The site on this target, a TIGR04076 family protein from a candidate division NC10 bacterium, posed the problem of covering a greasy surface while accommodating the charges mixed into it. Its strands carried nonpolar side chains such as V93, V95 and W99 alongside E33, R109 and R116, and its loops added Y35, L37 and V112. All structures and outcomes were computed in silico rather than measured.

Target sequence: MAQRETRGATAFGKPFGTAFPQLADAEVEWEEEAYTLSGEVPEVRHGLRMSVKEGYFQGTIRCGQAGCAGGGFEVERIIQFMVQDALEEREGVLVCGGWIGGPEGGEARPCVNAIRYRIRLTYRRRSGEGDA

The starting binder was a helical minibinder of 74 residues: MSVKELIYGLLEELIKAKDNKQAADIVKDVITIYMEGKISKEDIKELRKIFALRFDGNYDEFLRRMKEFKERIQ

Folding the sequences together gives this model.
Amino acid sequence: MAQRETRGATAFGKPFGTAFPQLADAEVEWEEEAYTLSGEVPEVRHGLRMSVKEGYFQGTIRCGQAGCAGGGFEVERIIQFMVQDALEEREGVLVCGGWIGGPEGGEARPCVNAIRYRIRLTYRRRSGEGDA
Amino acid sequence: MSVKELIYGLLEELIKAKDNKQAADIVKDVITIYMEGKISKEDIKELRKIFALRFDGNYDEFLRRMKEFKERIQ
Repeated sequence: MAQRETRGATAFGKPFGTAFPQLADAEVEWEEEAYTLSGEVPEVRHGLRMSVKEGYFQGTIRCGQAGCAGGGFEVERIIQFMVQDALEEREGVLVCGGWIGGPEGGEARPCVNAIRYRIRLTYRRRSGEGDA
Repeated sequence: MSVKELIYGLLEELIKAKDNKQAADIVKDVITIYMEGKISKEDIKELRKIFALRFDGNYDEFLRRMKEFKERIQ
């Protein structure tokens, strides 16, 4: 049987269309700055992007910091707020909520990876709005 | 409130933080302000080193360098 990437768009642990039935598409672009509190060399990753229309979307972006436990960037929550107000675009920052050096490894430090993101939403529209 | 006043207040809260969870939350607020372009790369590099002292348990040095940093940005 041929494999398809149709299950490649998810949010809140379910298919994207189930989580956001009012959206035809969601696109997220971001840059990630991978810092440590030790002051070691930061990495900046540019040109990161995903979209529902292009066949891959994850509502939580995986943290790129090695050794980060419990982290990530929950853009699905940002989209949830945007949908409440019918916003089409938003820029912002998210800082990873994870930890490095977790309980088994001894003393833990906060993961300080962060992203600058831009989210663009395409809403489903219906004809019949011409009387307004 | 200016960005300097906001940062100063957050650093004061960090000095007063009683556990690593509270300290980490404040640090993440500072990182957010940096990512918004409101803190220089040079300043965040120094602050990250100072913050690491706190989580490493080197509290006396953390306080000393934090006070020096706060005076410099006034």

Its helix 2 lay against the target's valines, W99 and P110, with binder Y34 and M35 reaching target E33. Helix 3 met the target's Y35–L37 loop, R109 and P110. Each step mutated the running best, initially this design.

In the first step, incorporating D56->V was predicted to reduce affinity. In helix 3, the aspartate had formed a salt bridge with target R109 while sitting near the like-charged E107. Valine only grazed E107, and binder Y34 lost its contacts with target Y35. The salt bridge was probably worth more than any relief from repulsion.

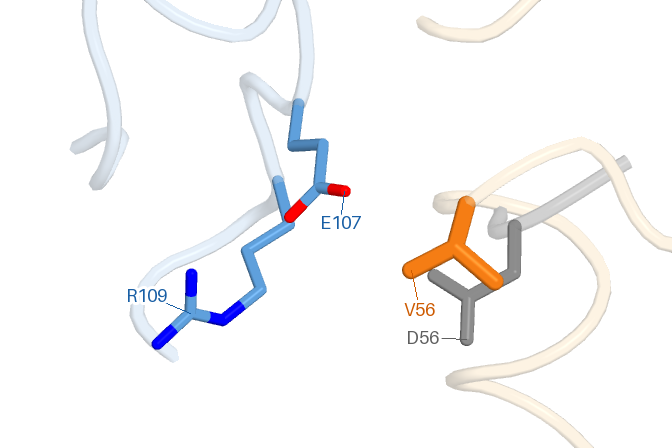
D56->V near target E107 and R109, with the old side chain gray, the new one orange and target residues blue, as in all close-ups. Only one of the repeated predictions is pictured each time, with dashes for its possible hydrogen bonds; the text follows the consensus of the predictions, so the two can differ.

What F55->N did to predicted binding was reduce it sharply. The helix 3 phenylalanine had rested against target L37 and P110, and the variant could not be placed reliably. A small polar amide was presumably a poor cover for these nonpolar residues.

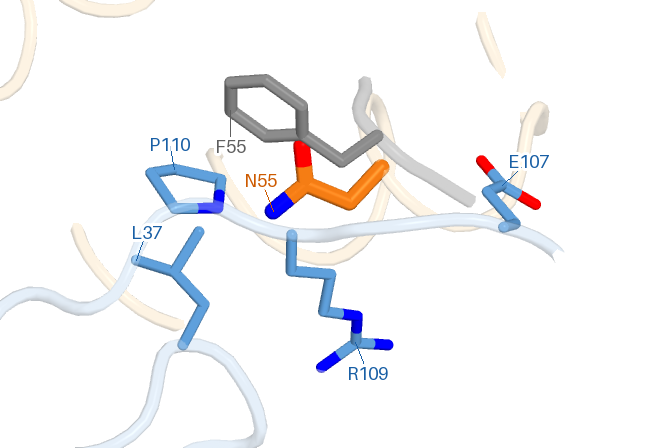
F55->N overlaid on the earlier design's pose, with target L37, R109 and P110.

A pass on R48->Y suggested that it helped modelled binding. The helix 3 arginine had contacted target Y35 and hydrogen-bonded to the T36 backbone. Tyrosine gave up that bond but touched target Y35, L37 and V112, suggesting that this spot favored nonpolar contact. The variant became the running best.

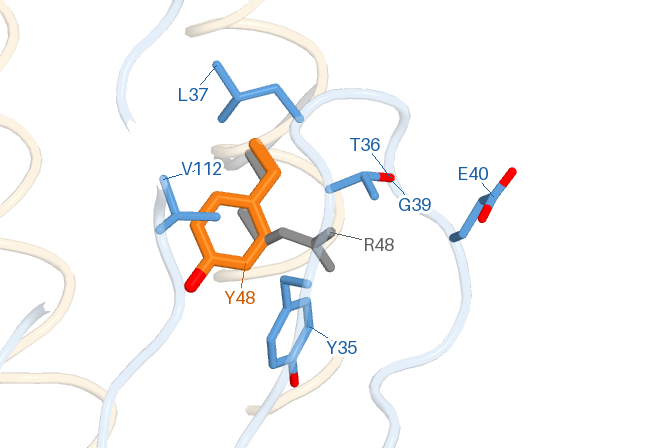
R48->Y with target Y35, T36, L37 and V112.

Binding was next examined for A24->G, F51->V and F55->Q together, and the computed result was a large loss. No dependable complex emerged. Binder A24, in helix 2, had touched target W99 and P110, while F51, in helix 3, had only brushed L37. All three mutations removed nonpolar surface, and the polar replacement of F55 echoed F55->N, but their effects could not be separated.

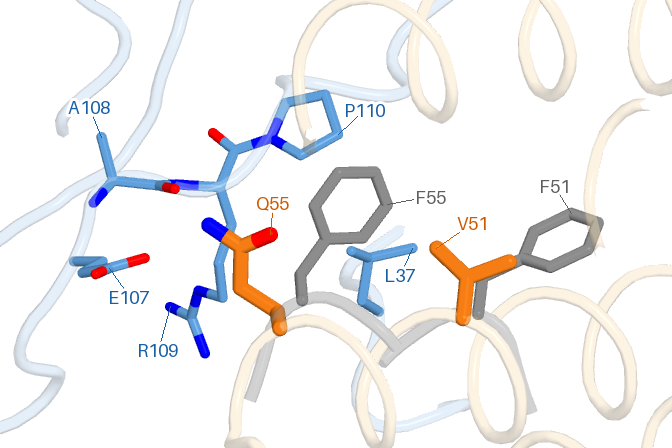
F55->Q and F51->V overlaid on the earlier pose, with target L37, R109 and P110.

The variant with I31->F, Y34->K and M35->L was expected to lose much of its affinity. Its placement was uncertain. In helix 2, I31 had covered target V95 and V112, Y34 had hydrogen-bonded to target E33 and Y35, and M35 had spanned target E33, V93 and A114–R116. Added bulk, a lost ring or new branching could each have spoiled the fit.

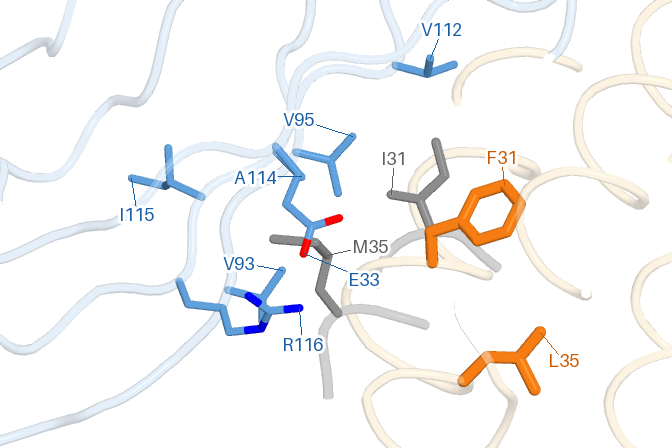
M35->L and I31->F overlaid on the earlier pose, with target V93, V95, V112 and R116.

For Y48->F, F51->L and F55->V, the predicted effect on target binding was strongly unfavorable. All three helix 3 residues had touched target L37, and no trustworthy binding mode remained. Since the replacements were all hydrophobic, size and shape apparently mattered too, though no single mutation could be blamed.

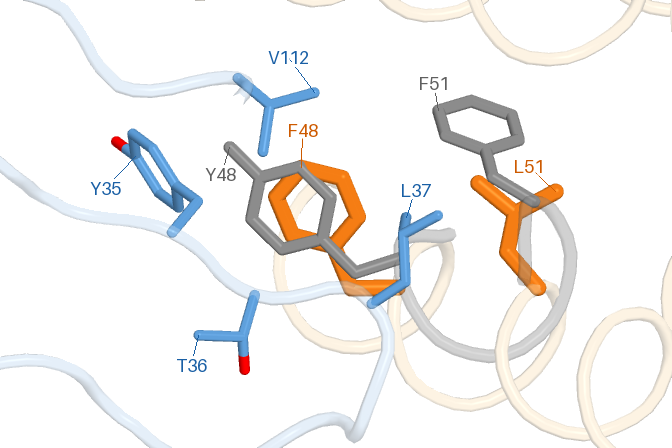
Y48->F and F51->L with target Y35, L37 and V112.

Incorporating K21->Q was predicted to leave affinity about the same. Lysine and glutamine alike only skimmed target W99 from helix 2, so the charge at this peripheral position seemed unimportant. The mutation was not kept.

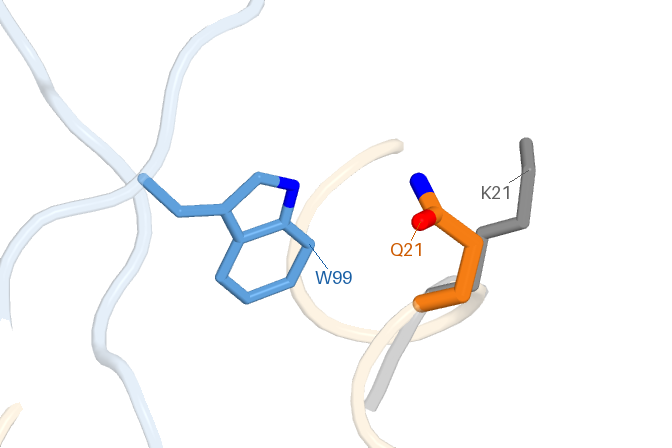
K21->Q with target W99.

What Y34->R, M35->Y and K49->Y together did to computed binding was weaken it greatly. The model found no convincing arrangement. The variant again replaced the helix 2 pair that engaged target E33, along with a helix 3 lysine beside target G39. A rigid ring may have fitted poorly where flexible methionine had lain, but this was not tested alone.

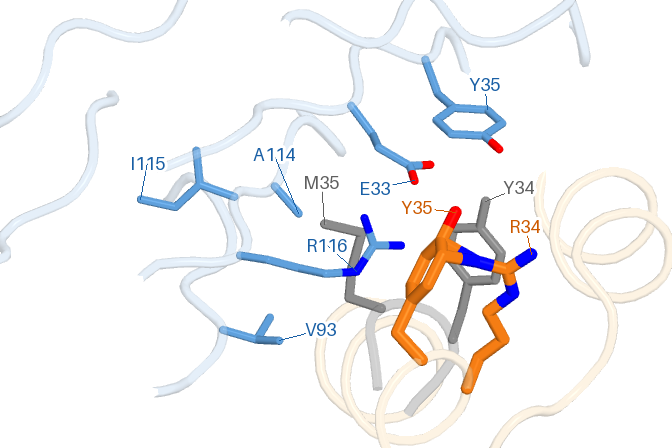
M35->Y and Y34->R overlaid on the earlier pose, with target E33, Y35, V93 and R116.

A pass on N20->Y indicated that it hurt modelled binding. The helix 2 asparagine had made only glancing contact with target W99, E107 and A108. Tyrosine settled against target A108, R109 and P110, and binder F51 gained contact with target L37, but binder A24 lost target W99. The ring may have displaced a more useful contact than those it added.

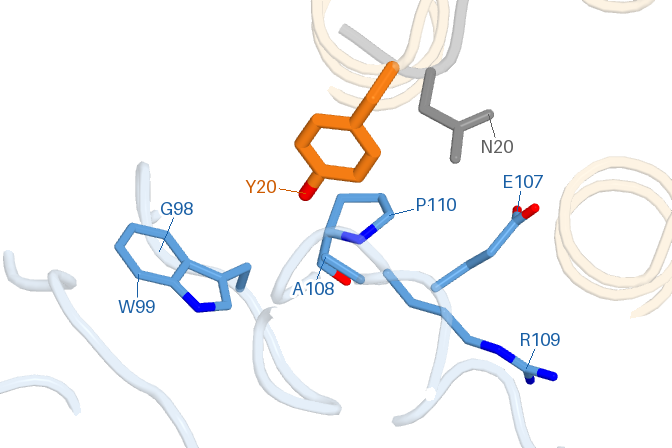
N20->Y with target W99, A108, R109 and P110.

Binding was then examined for Y34->T, F51->M and F55->W, and the prediction fell far below the running best. The variant had no well-defined position on the target. Threonine may have been too short to reach target E33 and Y35, or tryptophan too large for the space by L37 and P110, but neither was isolated.

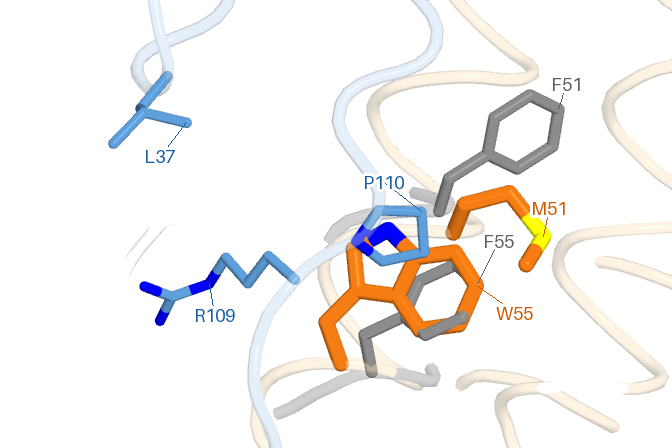
F55->W and F51->M with target L37, R109 and P110.

The variant with I31->V, Y48->L and A52->G was expected to gain substantial affinity. In helix 2, valine kept isoleucine's contacts with target V95 and V112. In helix 3, leucine retained target Y35 and L37 but not V112. Where alanine had touched target L37, glycine made a backbone hydrogen bond to R109, and binder K49 now met target S38. Smaller side chains may have let the helices seat more closely, although the credit belonged to the set. All three were carried forward in the new running best.

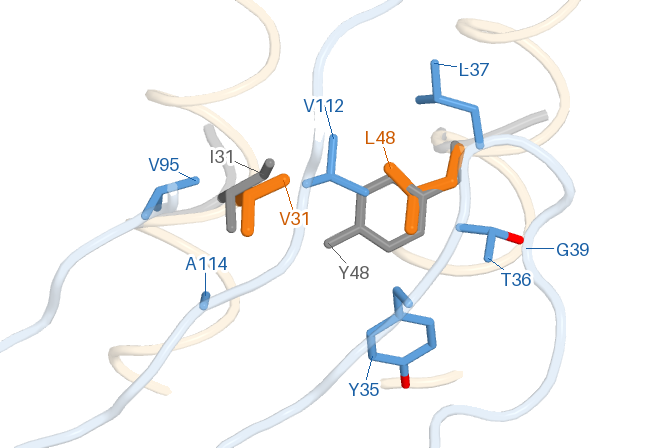
Y48->L and I31->V with target Y35, L37, V95 and V112.

For K28->R, the computed effect on target binding was unfavorable. The helix 2 lysine had lain against target V95 and hydrogen-bonded to the C96 backbone. Arginine kept these contacts, touched G97 and added bonds to the G98 and C111 backbones. However, binder V31 lost target V112 and binder Y34 lost target E33, suggesting that the larger group shifted the helix.

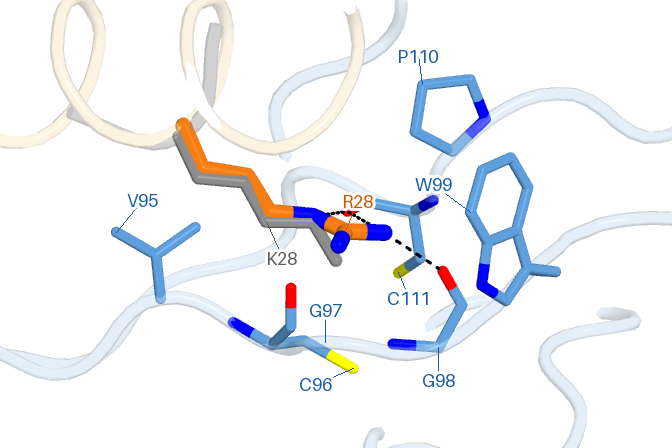
K28->R with target V95, C96, G98 and C111.

Incorporating V27->L, K28->R and K49->E was predicted to reduce affinity severely. In helix 2, leucine firmed up a marginal contact with target V112 and arginine repeated its backbone bonds, while binder Y34 again lost packing against target E33. Glutamate gave up lysine's contact with target S38 and merely grazed L37. The drop exceeded that for K28->R alone, implicating at least one of the other mutations.

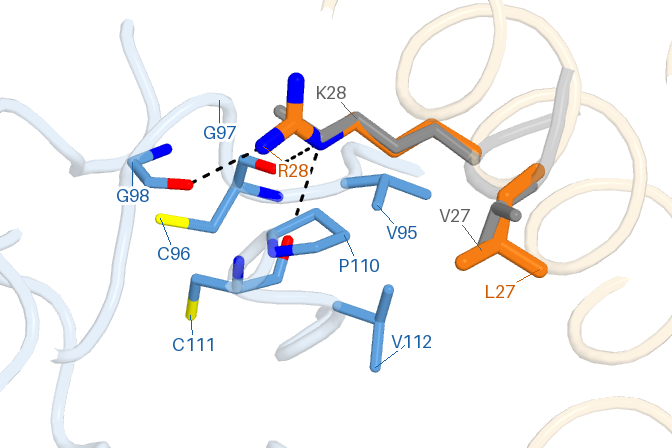
K28->R and V27->L with target V95, C96, G98 and V112.

What A24->L, Y34->D and K45->Y did to modelled binding was lower it steeply. No credible complex was obtained. Leucine may have crowded target W99 and P110, and aspartate would have brought a like charge toward target E33. Binder K45, in helix 3, had only brushed target Y35, G39 and V41. The individual contributions remained unresolved.

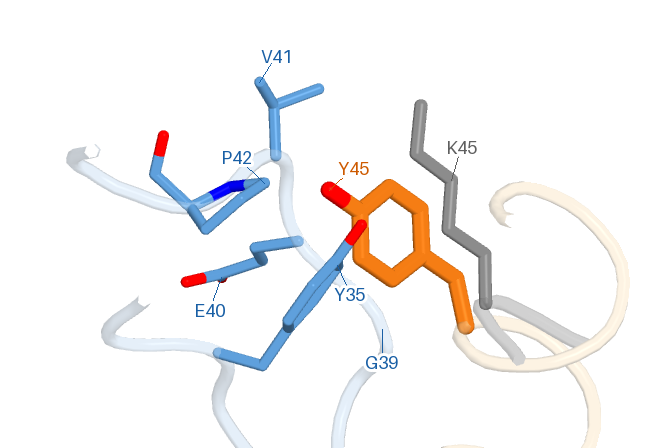
K45->Y overlaid on the earlier pose, with target Y35, G39 and V41.

A pass on K49->E alone suggested that it badly hurt predicted binding. The contact moved from target S38 to G39, and binder T32 lost target V93, while binder K28 gained a bond to the target's G98 backbone. These shifts hardly explained so large a loss, though repulsion from the loop's E40 was possible. This mutation could have accounted for much of the drop in the earlier variant containing it.

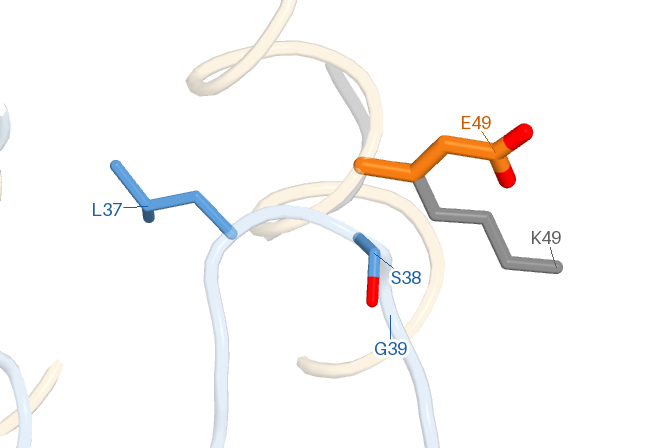
K49->E with target L37, S38 and G39.

Binding was examined for V30->I, and the computed result was a large loss. Neither side chain held a persistent contact with the target from helix 2. Yet binder I44 lost target Y35 and binder G52 lost its bond to target R109, so the extra methyl group may have acted indirectly by moving helix 3.

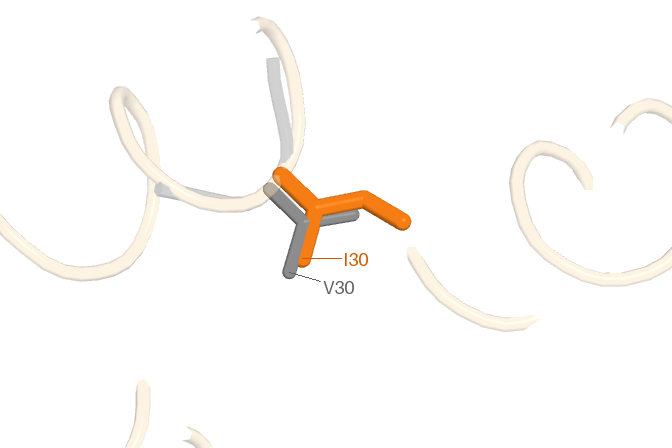
V30->I, with no target residue close enough to be drawn.

The D56->A variant was expected to lose affinity. Alanine made no lasting target contact, and both the salt bridge and binder G52's hydrogen bond to target R109 disappeared. As with valine here, the missing carboxylate was the likely cause.

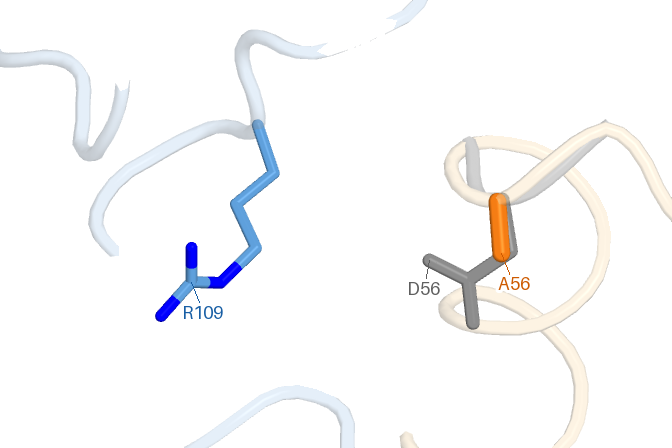
D56->A with target R109.

For L6->E, the predicted effect on target binding was strongly unfavorable. This helix 1 leucine had no regular target contact, yet the variant could not be positioned with confidence. Interface contacts did not explain this, but the new charge may have disrupted the binder's own hydrophobic packing.

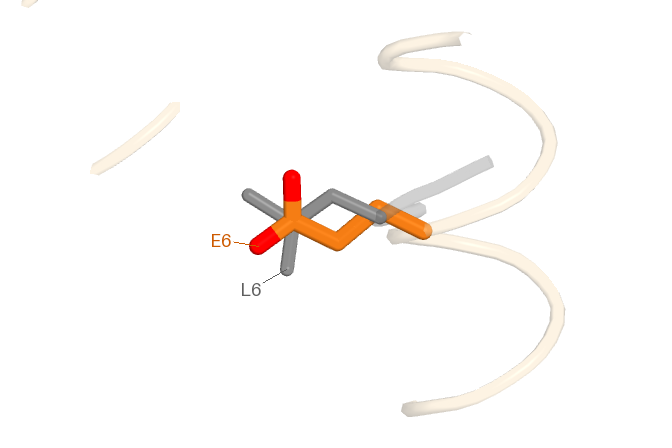
L6->E overlaid on the earlier pose, with no target residue close enough to be drawn.

The best design overall carried I31->V, R48->L and A52->G relative to the start. It had a confidently modelled interface and far better predicted binding.

Final sequence: MSVKELIYGLLEELIKAKDNKQAADIVKDVVTIYMEGKISKEDIKELLKIFGLRFDGNYDEFLRRMKEFKERIQ

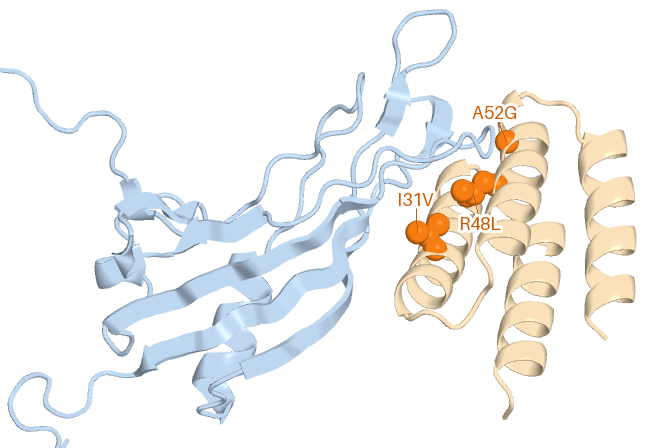
The final complex, with the target pale blue, the binder pale orange and side chains that differ from the start as orange spheres.

The predictions favored a closely fitting nonpolar interface with polar anchors at its edges. On binder helix 2, this meant small A24 against target W99 and P110, V31 over target V95 and V112, T32 at target V93, and lysine rather than arginine at position 28. Binder Y34 bonded to target E33 and Y35, and flexible M35 spanned target V93 and A114–R116, though neither was changed alone. On helix 3, the predictions favored an uncharged, largely nonpolar side chain at 48 against target Y35 and L37, phenylalanine at 55 over target L37 and P110, and lysine rather than glutamate at 49. Target R109 was best served by the carboxylate of D56, joined by the backbone of G52, a residue introduced only together with V31 and L48.

The predictions disfavored a polar residue at binder position 55, loss of the acid at 56, and added bulk at 20 or 28, where new contacts came at the expense of existing ones. They also favored keeping binder L6 and V30, which appeared to support the interface from outside it.